# Nanobody variants against a bacterial DUF4258 domain-containing protein

Target, a bacterial DUF4258 domain-containing protein: MQIRFTRHAVQKSAVLKRHGISISRRRIIRAVEQPDLVDYTRLPLLIAQTNLDERRVLRVVYRIEKDAMVIITFYPGRKSQYEKEN

Starting nanobody, numbered sequentially rather than by an antibody scheme: QVQLVETGGGLVQPGGSLRLSCTASGFSVGYFPMNWVRQAPGKGLEWLSGILPKMDPAYYADSVKGRFTISRDNAKNTLYLQMNSLQPDDTAVYFCAKAPAKVYMNRPPEIQISYWGQGTQVTVSS

The two are predicted to dock like this:
Amino acid sequence: MQIRFTRHAVQKSAVLKRHGISISRRRIIRAVEQPDLVDYTRLPLLIAQTNLDERRVLRVVYRIEKDAMVIITFYPGRKSQYEKEN
Amino acid sequence: QVQLVETGGGLVQPGGSLRLSCTASGFSVGYFPMNWVRQAPGKGLEWLSGILPKMDPAYYADSVKGRFTISRDNAKNTLYLQMNSLQPDDTAVYFCAKAPAKVYMNRPPEIQISYWGQGTQVTVSS
Repeated sequence: MQIRFTRHAVQKSAVLKRHGISISRRRIIRAVEQPDLVDYTRLPLLIAQTNLDERRVLRVVYRIEKDAMVIITFYPGRKSQYEKEN
Repeated sequence: QVQLVETGGGLVQPGGSLRLSCTASGFSVGYFPMNWVRQAPGKGLEWLSGILPKMDPAYYADSVKGRFTISRDNAKNTLYLQMNSLQPDDTAVYFCAKAPAKVYMNRPPEIQISYWGQGTQVTVSS
């Protein structure tokens, strides 16, 4: 399955980098290819989640279009907010 | 209200075929991972097959690969399991299962079930 970035997702990397937050394209791709968790609460948008560091996870918002995963946006989040189940 | 109703079980001879159906209500089968699991007498749950949202990629346990086929009809909101070359050790209660809204990809699917039906009995005996 191909992975494609929207213009918004590409621009968000540059915006975050200007504010001292660097998340590489490779890390975003790895998150959707090998997620620790997939969140289906925002369908038709999907959220892939992986560890970012000791306290944070990386969340990548994407959509499936035919044979592609289209990356829409991404953001770090606190593990305490997103790994607390039920 | 979420419901899953399995049908299509029965008694078949070794080598026979059955097609199981699972009709869902209260959610769309196309938006969640859906699975078939079974429980043989005196055994725990065994994951057999799963199908992921949209794109319909299907996955199979080695014990059923090549004999069983999972499929989905979104218009009928129904999940299917075509079972061929059935053998006596396929005897079990078969359940279709809806994954929860958050799925850990490194954990077994059979322990990540939010809803399942009452099951349908499959018996393979001469």

None of these binders was made or assayed; all structures and binding effects are predictions.

## 1. P100L/V103L

Both mutations lay in the binder's CDR3 loop. P100 had no steady target contact, while V103 formed a backbone hydrogen bond with target V38 and packed against target Y40. Predicted affinity decreased sharply, and the starting nanobody remained the parent sequence. No reliable pose emerged. Losing proline's rigidity or valine's preference for an extended backbone may have unsettled the loop.

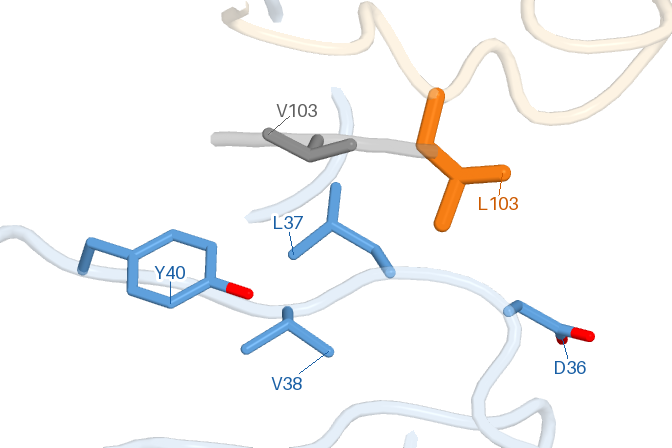
V103L laid onto the parent's pose, with the old side chain in gray, the new one in orange, and target D36, L37, V38 and Y40 in blue. The close-ups each come from a single predicted structure, whose polar contacts are dashed; only those that persist from model to model count as bonds in the text.

## 2. Y31F

In CDR1, Y31 rested against target L43. Removing its hydroxyl was expected to reduce affinity, and the mutation was dropped. The binder could not be placed with confidence, so the cause is uncertain, although this position may prefer a side chain with a polar end.

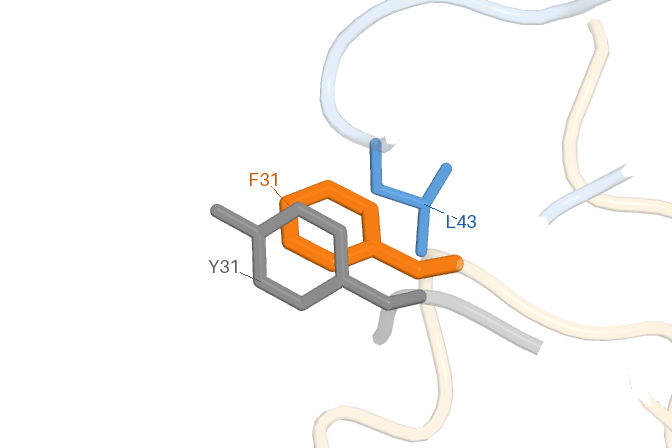
Y31F beside target L43.

## 3. Y31R/K102R/M105P

Binder Y31 touched target L43, and in CDR3, K102 lay against target L37, D39 and E85. Binder M105 packed against target P35, D36 and V38, with a backbone hydrogen bond to D36. This design was a far better predicted binder and became the parent sequence.

R31 kept the contact with target L43. R102 packed against target L37, D39 and Y82 and formed a salt bridge with D39, despite sitting near the like charge of target R59. P105 rested on target L37 and V38, without the former hydrogen bond. Arginine's broad guanidinium group suits a carboxylate partner, and proline may have stiffened the loop, but no single mutation can be credited.

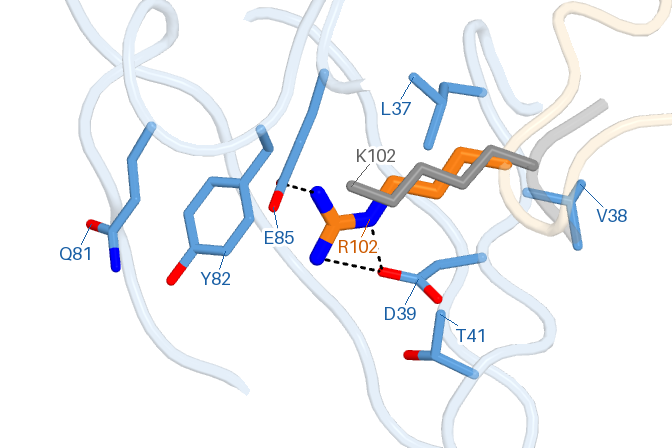
K102R with nearby target residues, including L37, D39, Y82 and E85.

## 4. R31Q/Y104F

Binder R31 contacted target L43, while Y104 in CDR3 packed against target L37 and hydrogen-bonded to the backbone of target K84. The pair was computed to be unfavorable and was not kept. Q31 still touched target L43, and F104 met target L37 and E83, but the hydrogen bond disappeared with the hydroxyl, a plausible cost. Binder P53 and P105 also lost their respective contacts with target L43 and V38.

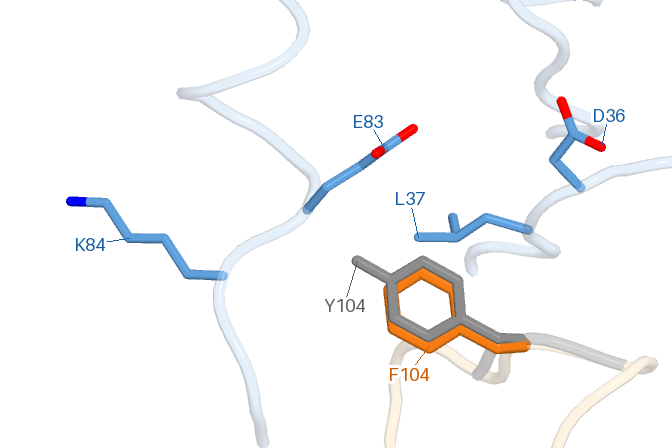
Y104F among target D36, L37, E83 and K84.

## 5. V29I/L52I/A101P

V29 in CDR1 had no steady target contact, L52 in CDR2 grazed target Y40, and A101 in CDR3 shared a backbone hydrogen bond with that tyrosine. The mutations were predicted to diminish binding greatly and were discarded. Neither isoleucine gained a contact. P101 kept the hydrogen bond and reached target T41, but binder P105 lost target V38. A proline directly after P100 may have strained CDR3, or the isoleucines may have disturbed the nanobody's own packing.

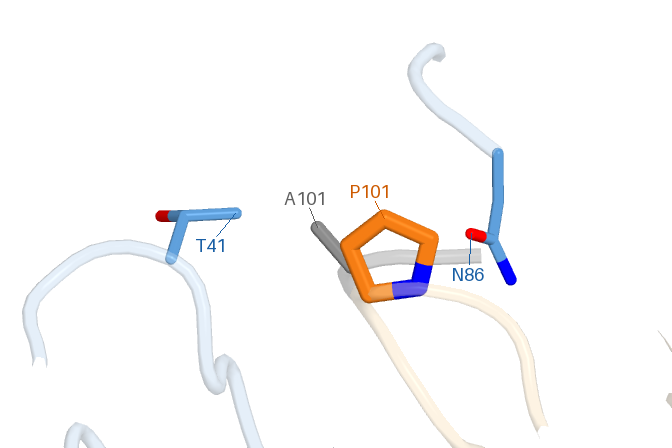
A101P near target T41 and N86.

## 6. S114D

S114, late in CDR3, made no lasting contact with the target. Predicted affinity increased, and S114D joined the parent sequence. The aspartate had no steady target partner either. Elsewhere, binder A101 gained packing against target T41, and V103 lost its packing against target Y40. These contacts do not explain the gain, which might reflect loop shape or overall charge.

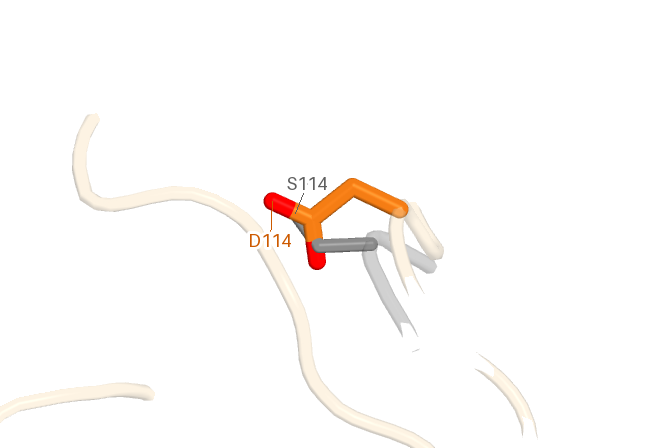
S114D, with no target residue close enough to be drawn.

## 7. K54V/P100Y/R102S

K54 in CDR2 brushed target L43, P44 and L46, P100 had no steady partner, and R102 made the salt bridge with target D39. The result was a much poorer predicted binder, leaving the parent sequence unchanged. Its pose was unresolved. Serine can supply neither arginine's reach nor its charge, though replacing the proline may also have mattered.

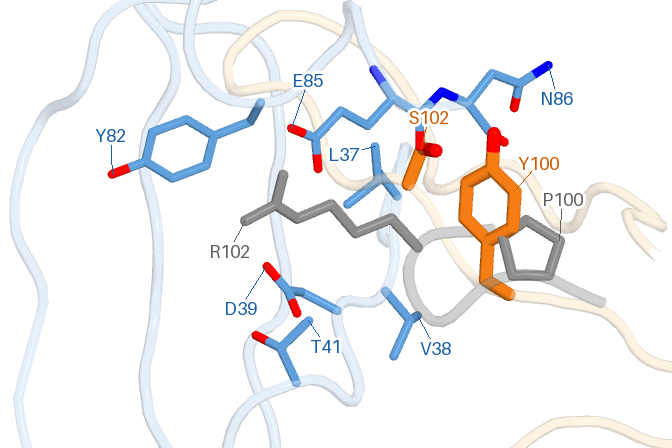
R102S and P100Y laid onto the parent's pose, near target L37, D39, T41 and Y82.

## 8. P100Y/A101F/R102Y

Aromatic residues replaced three consecutive CDR3 positions. P100 lacked a steady contact, A101 bonded to the backbone of target Y40, and R102 engaged target L37, D39 and Y82. The combination was computed to be strongly unfavorable and was set aside. No dependable complex was obtained, perhaps because the rings crowded the loop while removing the charge that complemented target D39.

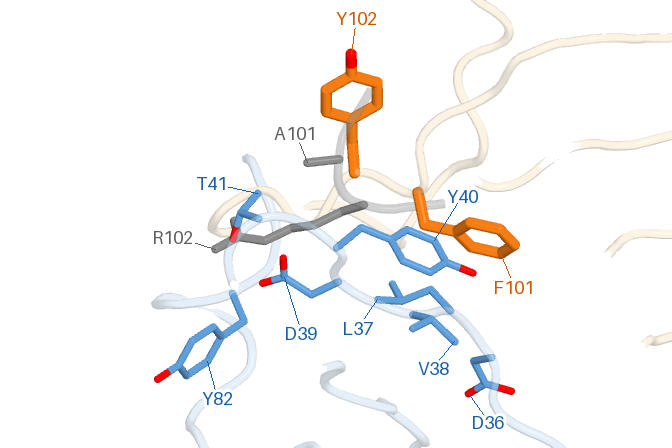
R102Y and A101F alongside target D36 through T41 and Y82.

## 9. R31W/R102N/V103M

In the parent sequence, R31 touched target L43, R102 paired with target D39, and V103 bonded to the backbone of target V38. Predicted affinity fell steeply, and none of the mutations was retained. The binding geometry was uncertain. As in designs 7 and 8, loss of the salt bridge is a likely contributor, but R102 was again replaced together with other residues.

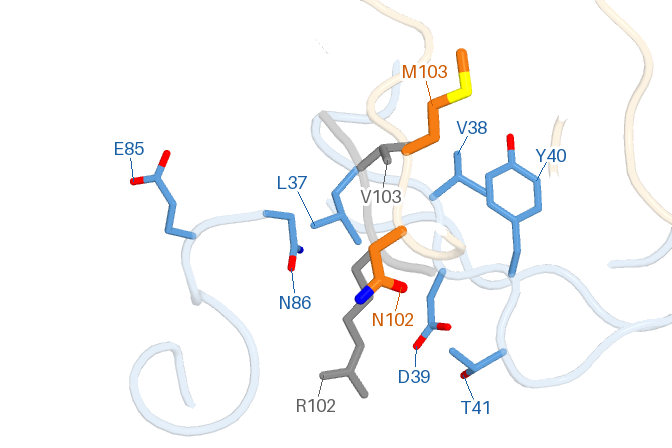
R102N and V103M facing target L37, V38, D39 and Y40.

## 10. K54F

Binder K54 only skimmed target L43, P44 and L46. Phenylalanine left predicted affinity about the same and was not adopted. Its ring packed against target P44 and I64, while binder A101 lost contact with target T41. The added nonpolar packing may have been too modest to matter, or offset by that loss.

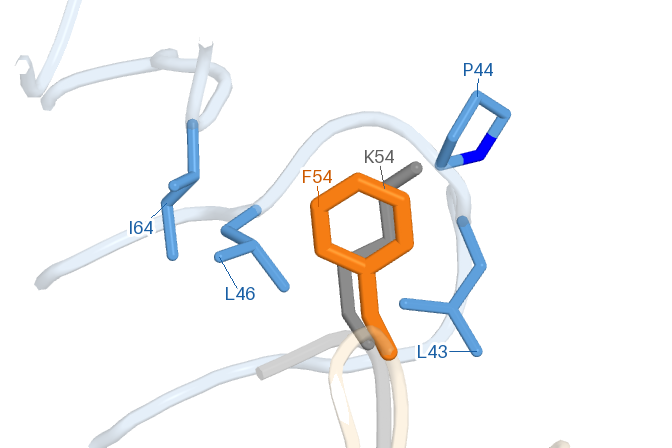
K54F beside target L43, P44, L46 and I64.

## 11. R31L/P53T/Y104K

Binder R31 lay against target L43, P53 in CDR2 against target Y40 and L43, and Y104 against target L37. The mutations were expected to reduce affinity substantially, so the parent sequence stood. No trustworthy pose was found. Exchanging two rings for polar or charged side chains may have weakened packing on these largely nonpolar partners.

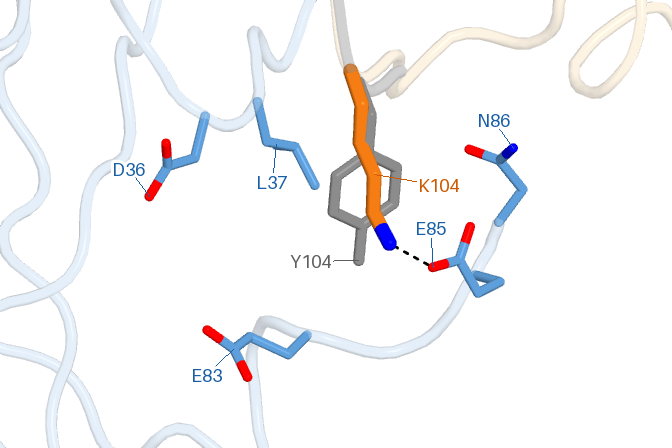
Y104K near target D36, L37, E83 and E85.

## 12. K54V/V103I

Binder K54 had only glancing contacts with target L43, P44 and L46, and V103 held target V38 through a backbone hydrogen bond. This pair was predicted to boost binding, and both mutations entered the parent sequence.

V54 packed against target L46 and I64. I103 preserved the hydrogen bond and regained the packing against target Y40 lost in design 6. Valine plausibly suited the aliphatic patch better than lysine, while isoleucine added reach and kept the β-branching that favors an extended backbone. Their separate contributions were not established.

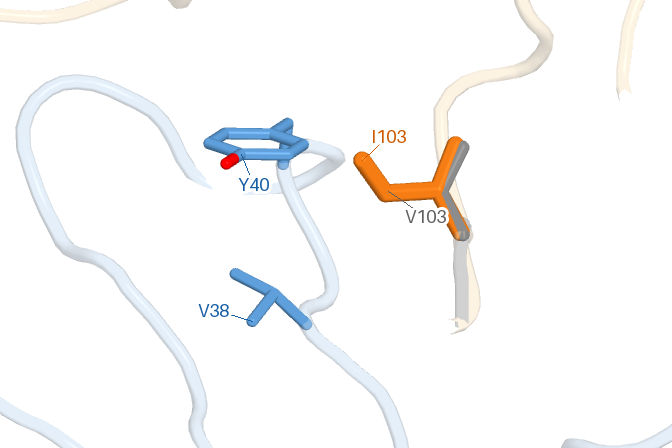
V103I with target V38 and Y40.

## 13. G30F

G30 in CDR1 was at the edge of contact with target L43. The mutation was computed to be roughly neutral, and glycine stayed. Even the much larger F30 only grazed that leucine, suggesting that extra bulk here found little target surface to cover.

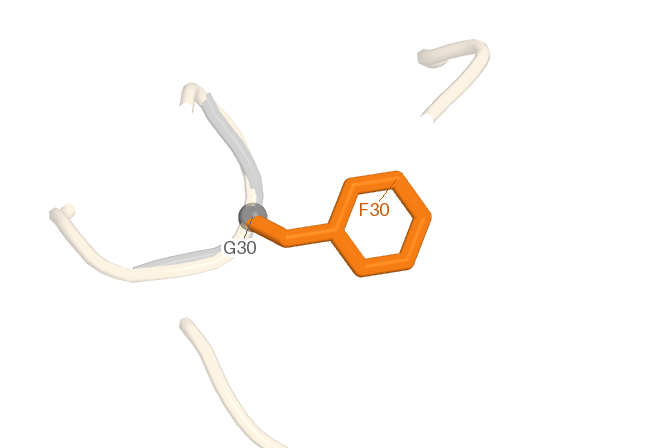
G30F, with no target residue near enough to appear.

## 14. V54I

Binder V54 sat against target L46 and I64. Predicted affinity was essentially unchanged, and the parent sequence kept valine. I54 touched target L43, P44 and I64 but no longer L46, apparently trading one nonpolar arrangement for a comparable one.

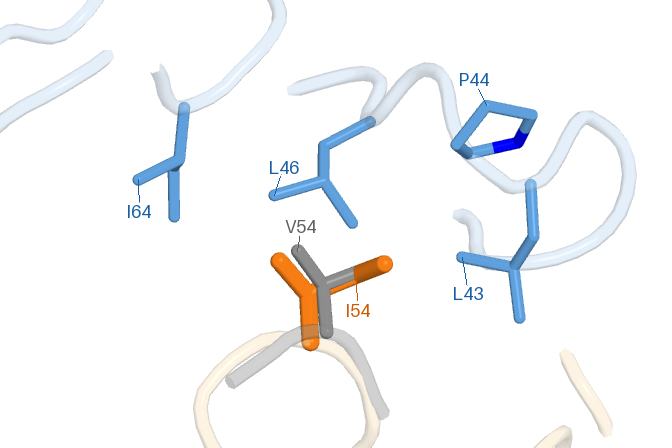
V54I among target L43, P44, L46 and I64.

## 15. Y104D

The ring of binder Y104 packed against target L37 and E83. Aspartate made a far poorer predicted binder and was rejected. D104 merely brushed target D36, while binder V54 lost target L46 and R102 lost target Y82. Binder P105 gained packing against target P35, and N106 a hydrogen bond to its backbone, but these did not compensate. The likely costs were the missing ring and a negative charge near acidic target residues.

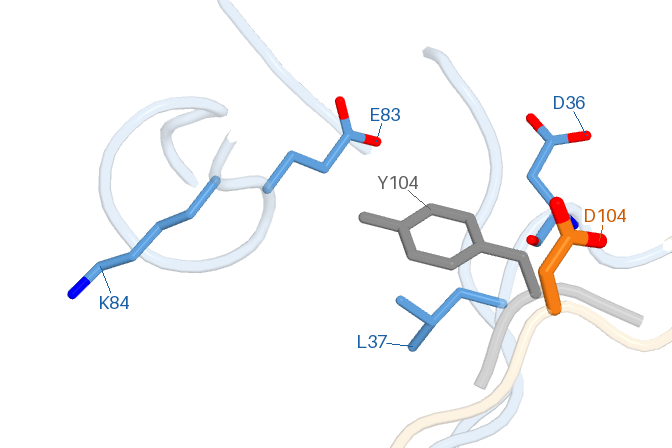
Y104D with target D36, L37, E83 and K84.

## 16. Y104V

Valine replaced the same tyrosine, the partner of target L37 and E83. Predicted affinity decreased, and Y104 was retained. V104 scarcely reached target D36 and L37, and binder R102 and P105 lost target Y82 and V38, respectively. Hydrophobicity without reach appeared insufficient, although the penalty was milder than with aspartate, consistent with an added cost for negative charge.

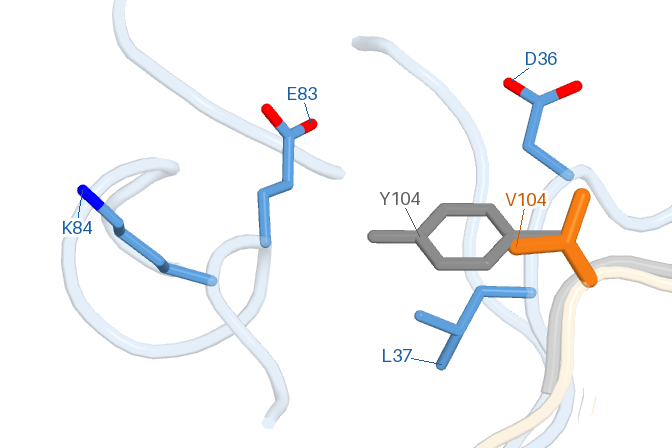
Y104V beside target D36, L37, E83 and K84.

## 17. M55I/A101L/P105T

M55 in CDR2 touched target I64, A101 bonded to the backbone of target Y40, and P105 rested on target L37 and V38. The design was computed to be unfavorable and was not carried forward.

L101 kept its hydrogen bond and packed against target Y40 and T41, while T105 hydrogen-bonded to the backbone of target P35 and D36. However, I55 hardly reached target I64, and binder V54 exchanged that partner for target Y40. The lost aliphatic packing may have outweighed the new hydrogen bonds, which must compete with bonds to water.

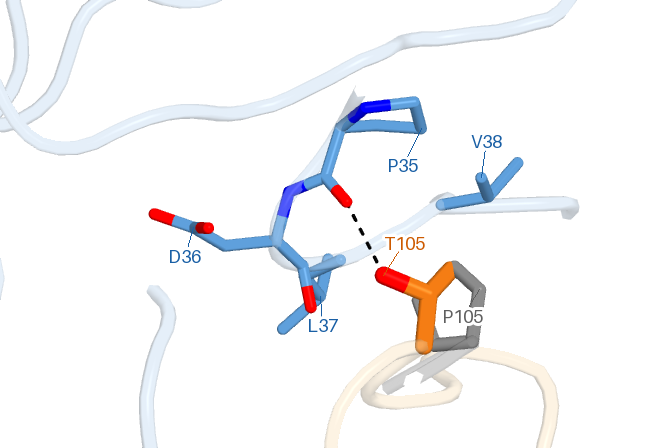
P105T along target P35, D36, L37 and V38.

## 18. R31Q

Binder R31 packed against target L43. Glutamine had no appreciable effect on predicted affinity, and arginine remained. Q31 made the same contact, so a positive charge seemed unnecessary here. This also points to Y104F as the likelier liability in design 4, although the parent sequence differed.

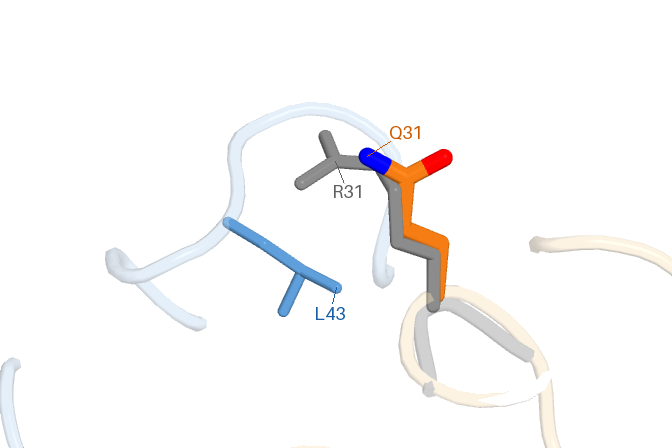
R31Q next to target L43.

## 19. R31I/P33Y/P53I

Binder R31 contacted target L43, P33 in CDR1 contacted target Y40, and P53 touched both. The mutations were predicted to diminish binding severely and were not kept. The complex could not be modelled with confidence. Larger, less constrained residues in place of both prolines may have spoiled the fit around target Y40, though R31I could have contributed.

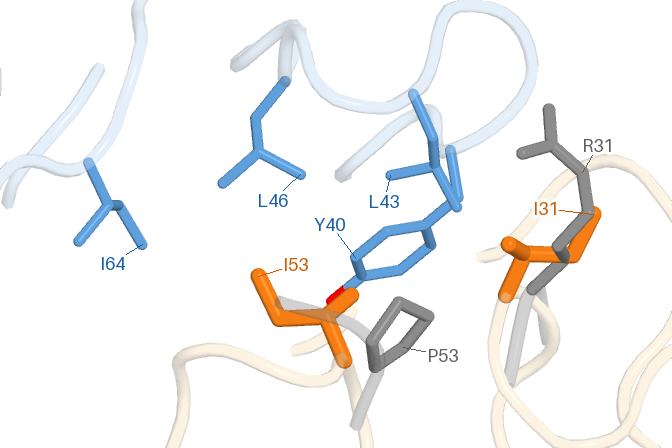
R31I and P53I laid onto the parent's pose, with target Y40, L43, L46 and I64.

## What the predictions favor

Design 12 ranked highest overall. It carried Y31R/K54V/K102R/V103I/M105P/S114D and was a far better predicted binder than the starting nanobody, with a confidently modelled interface.

Its sequence: QVQLVETGGGLVQPGGSLRLSCTASGFSVGRFPMNWVRQAPGKGLEWLSGILPVMDPAYYADSVKGRFTISRDNAKNTLYLQMNSLQPDDTAVYFCAKAPARIYPNRPPEIQIDYWGQGTQVTVSS

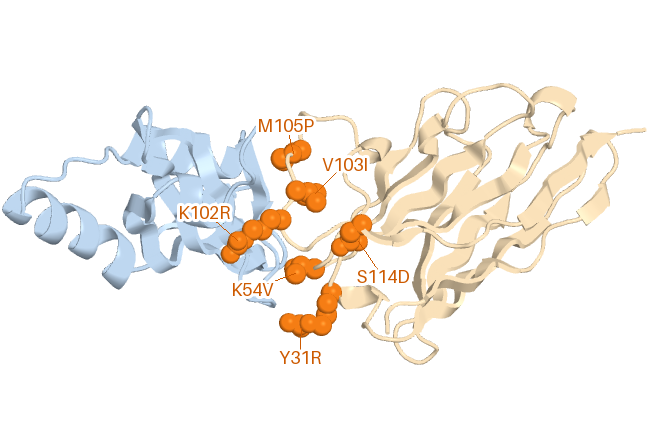
The final complex, with the target in pale blue, the binder in pale orange, and side chains that differ from the start as orange spheres.

The predictions favored a CDR3 running along the target's strand, with backbone hydrogen bonds from binder A101 and I103 to target Y40 and V38. The preferred loop had a small residue at 101, arginine at 102 for target D39, a β-branched side chain at 103, tyrosine at 104 against target L37 and E83, and proline at 105. Evidence was most direct at 104, where both smaller replacements tested alone lowered predicted affinity. Aspartate at 114 helped without a steady target contact.

In the other loops, the favored binder placed P33 and P53 against target Y40, with nonpolar V54 and M55 over the patch formed by target L46 and I64. Binder position 54 accepted isoleucine as readily as valine, and position 31 accepted arginine or glutamine against target L43.

The predictions argued against a short or acidic residue at binder position 104 and phenylalanine at 31. Less directly, since these changes came only in combinations, they discouraged removing the positive charge at 102, enlarging A101, or replacing the prolines at 33, 53 and 100.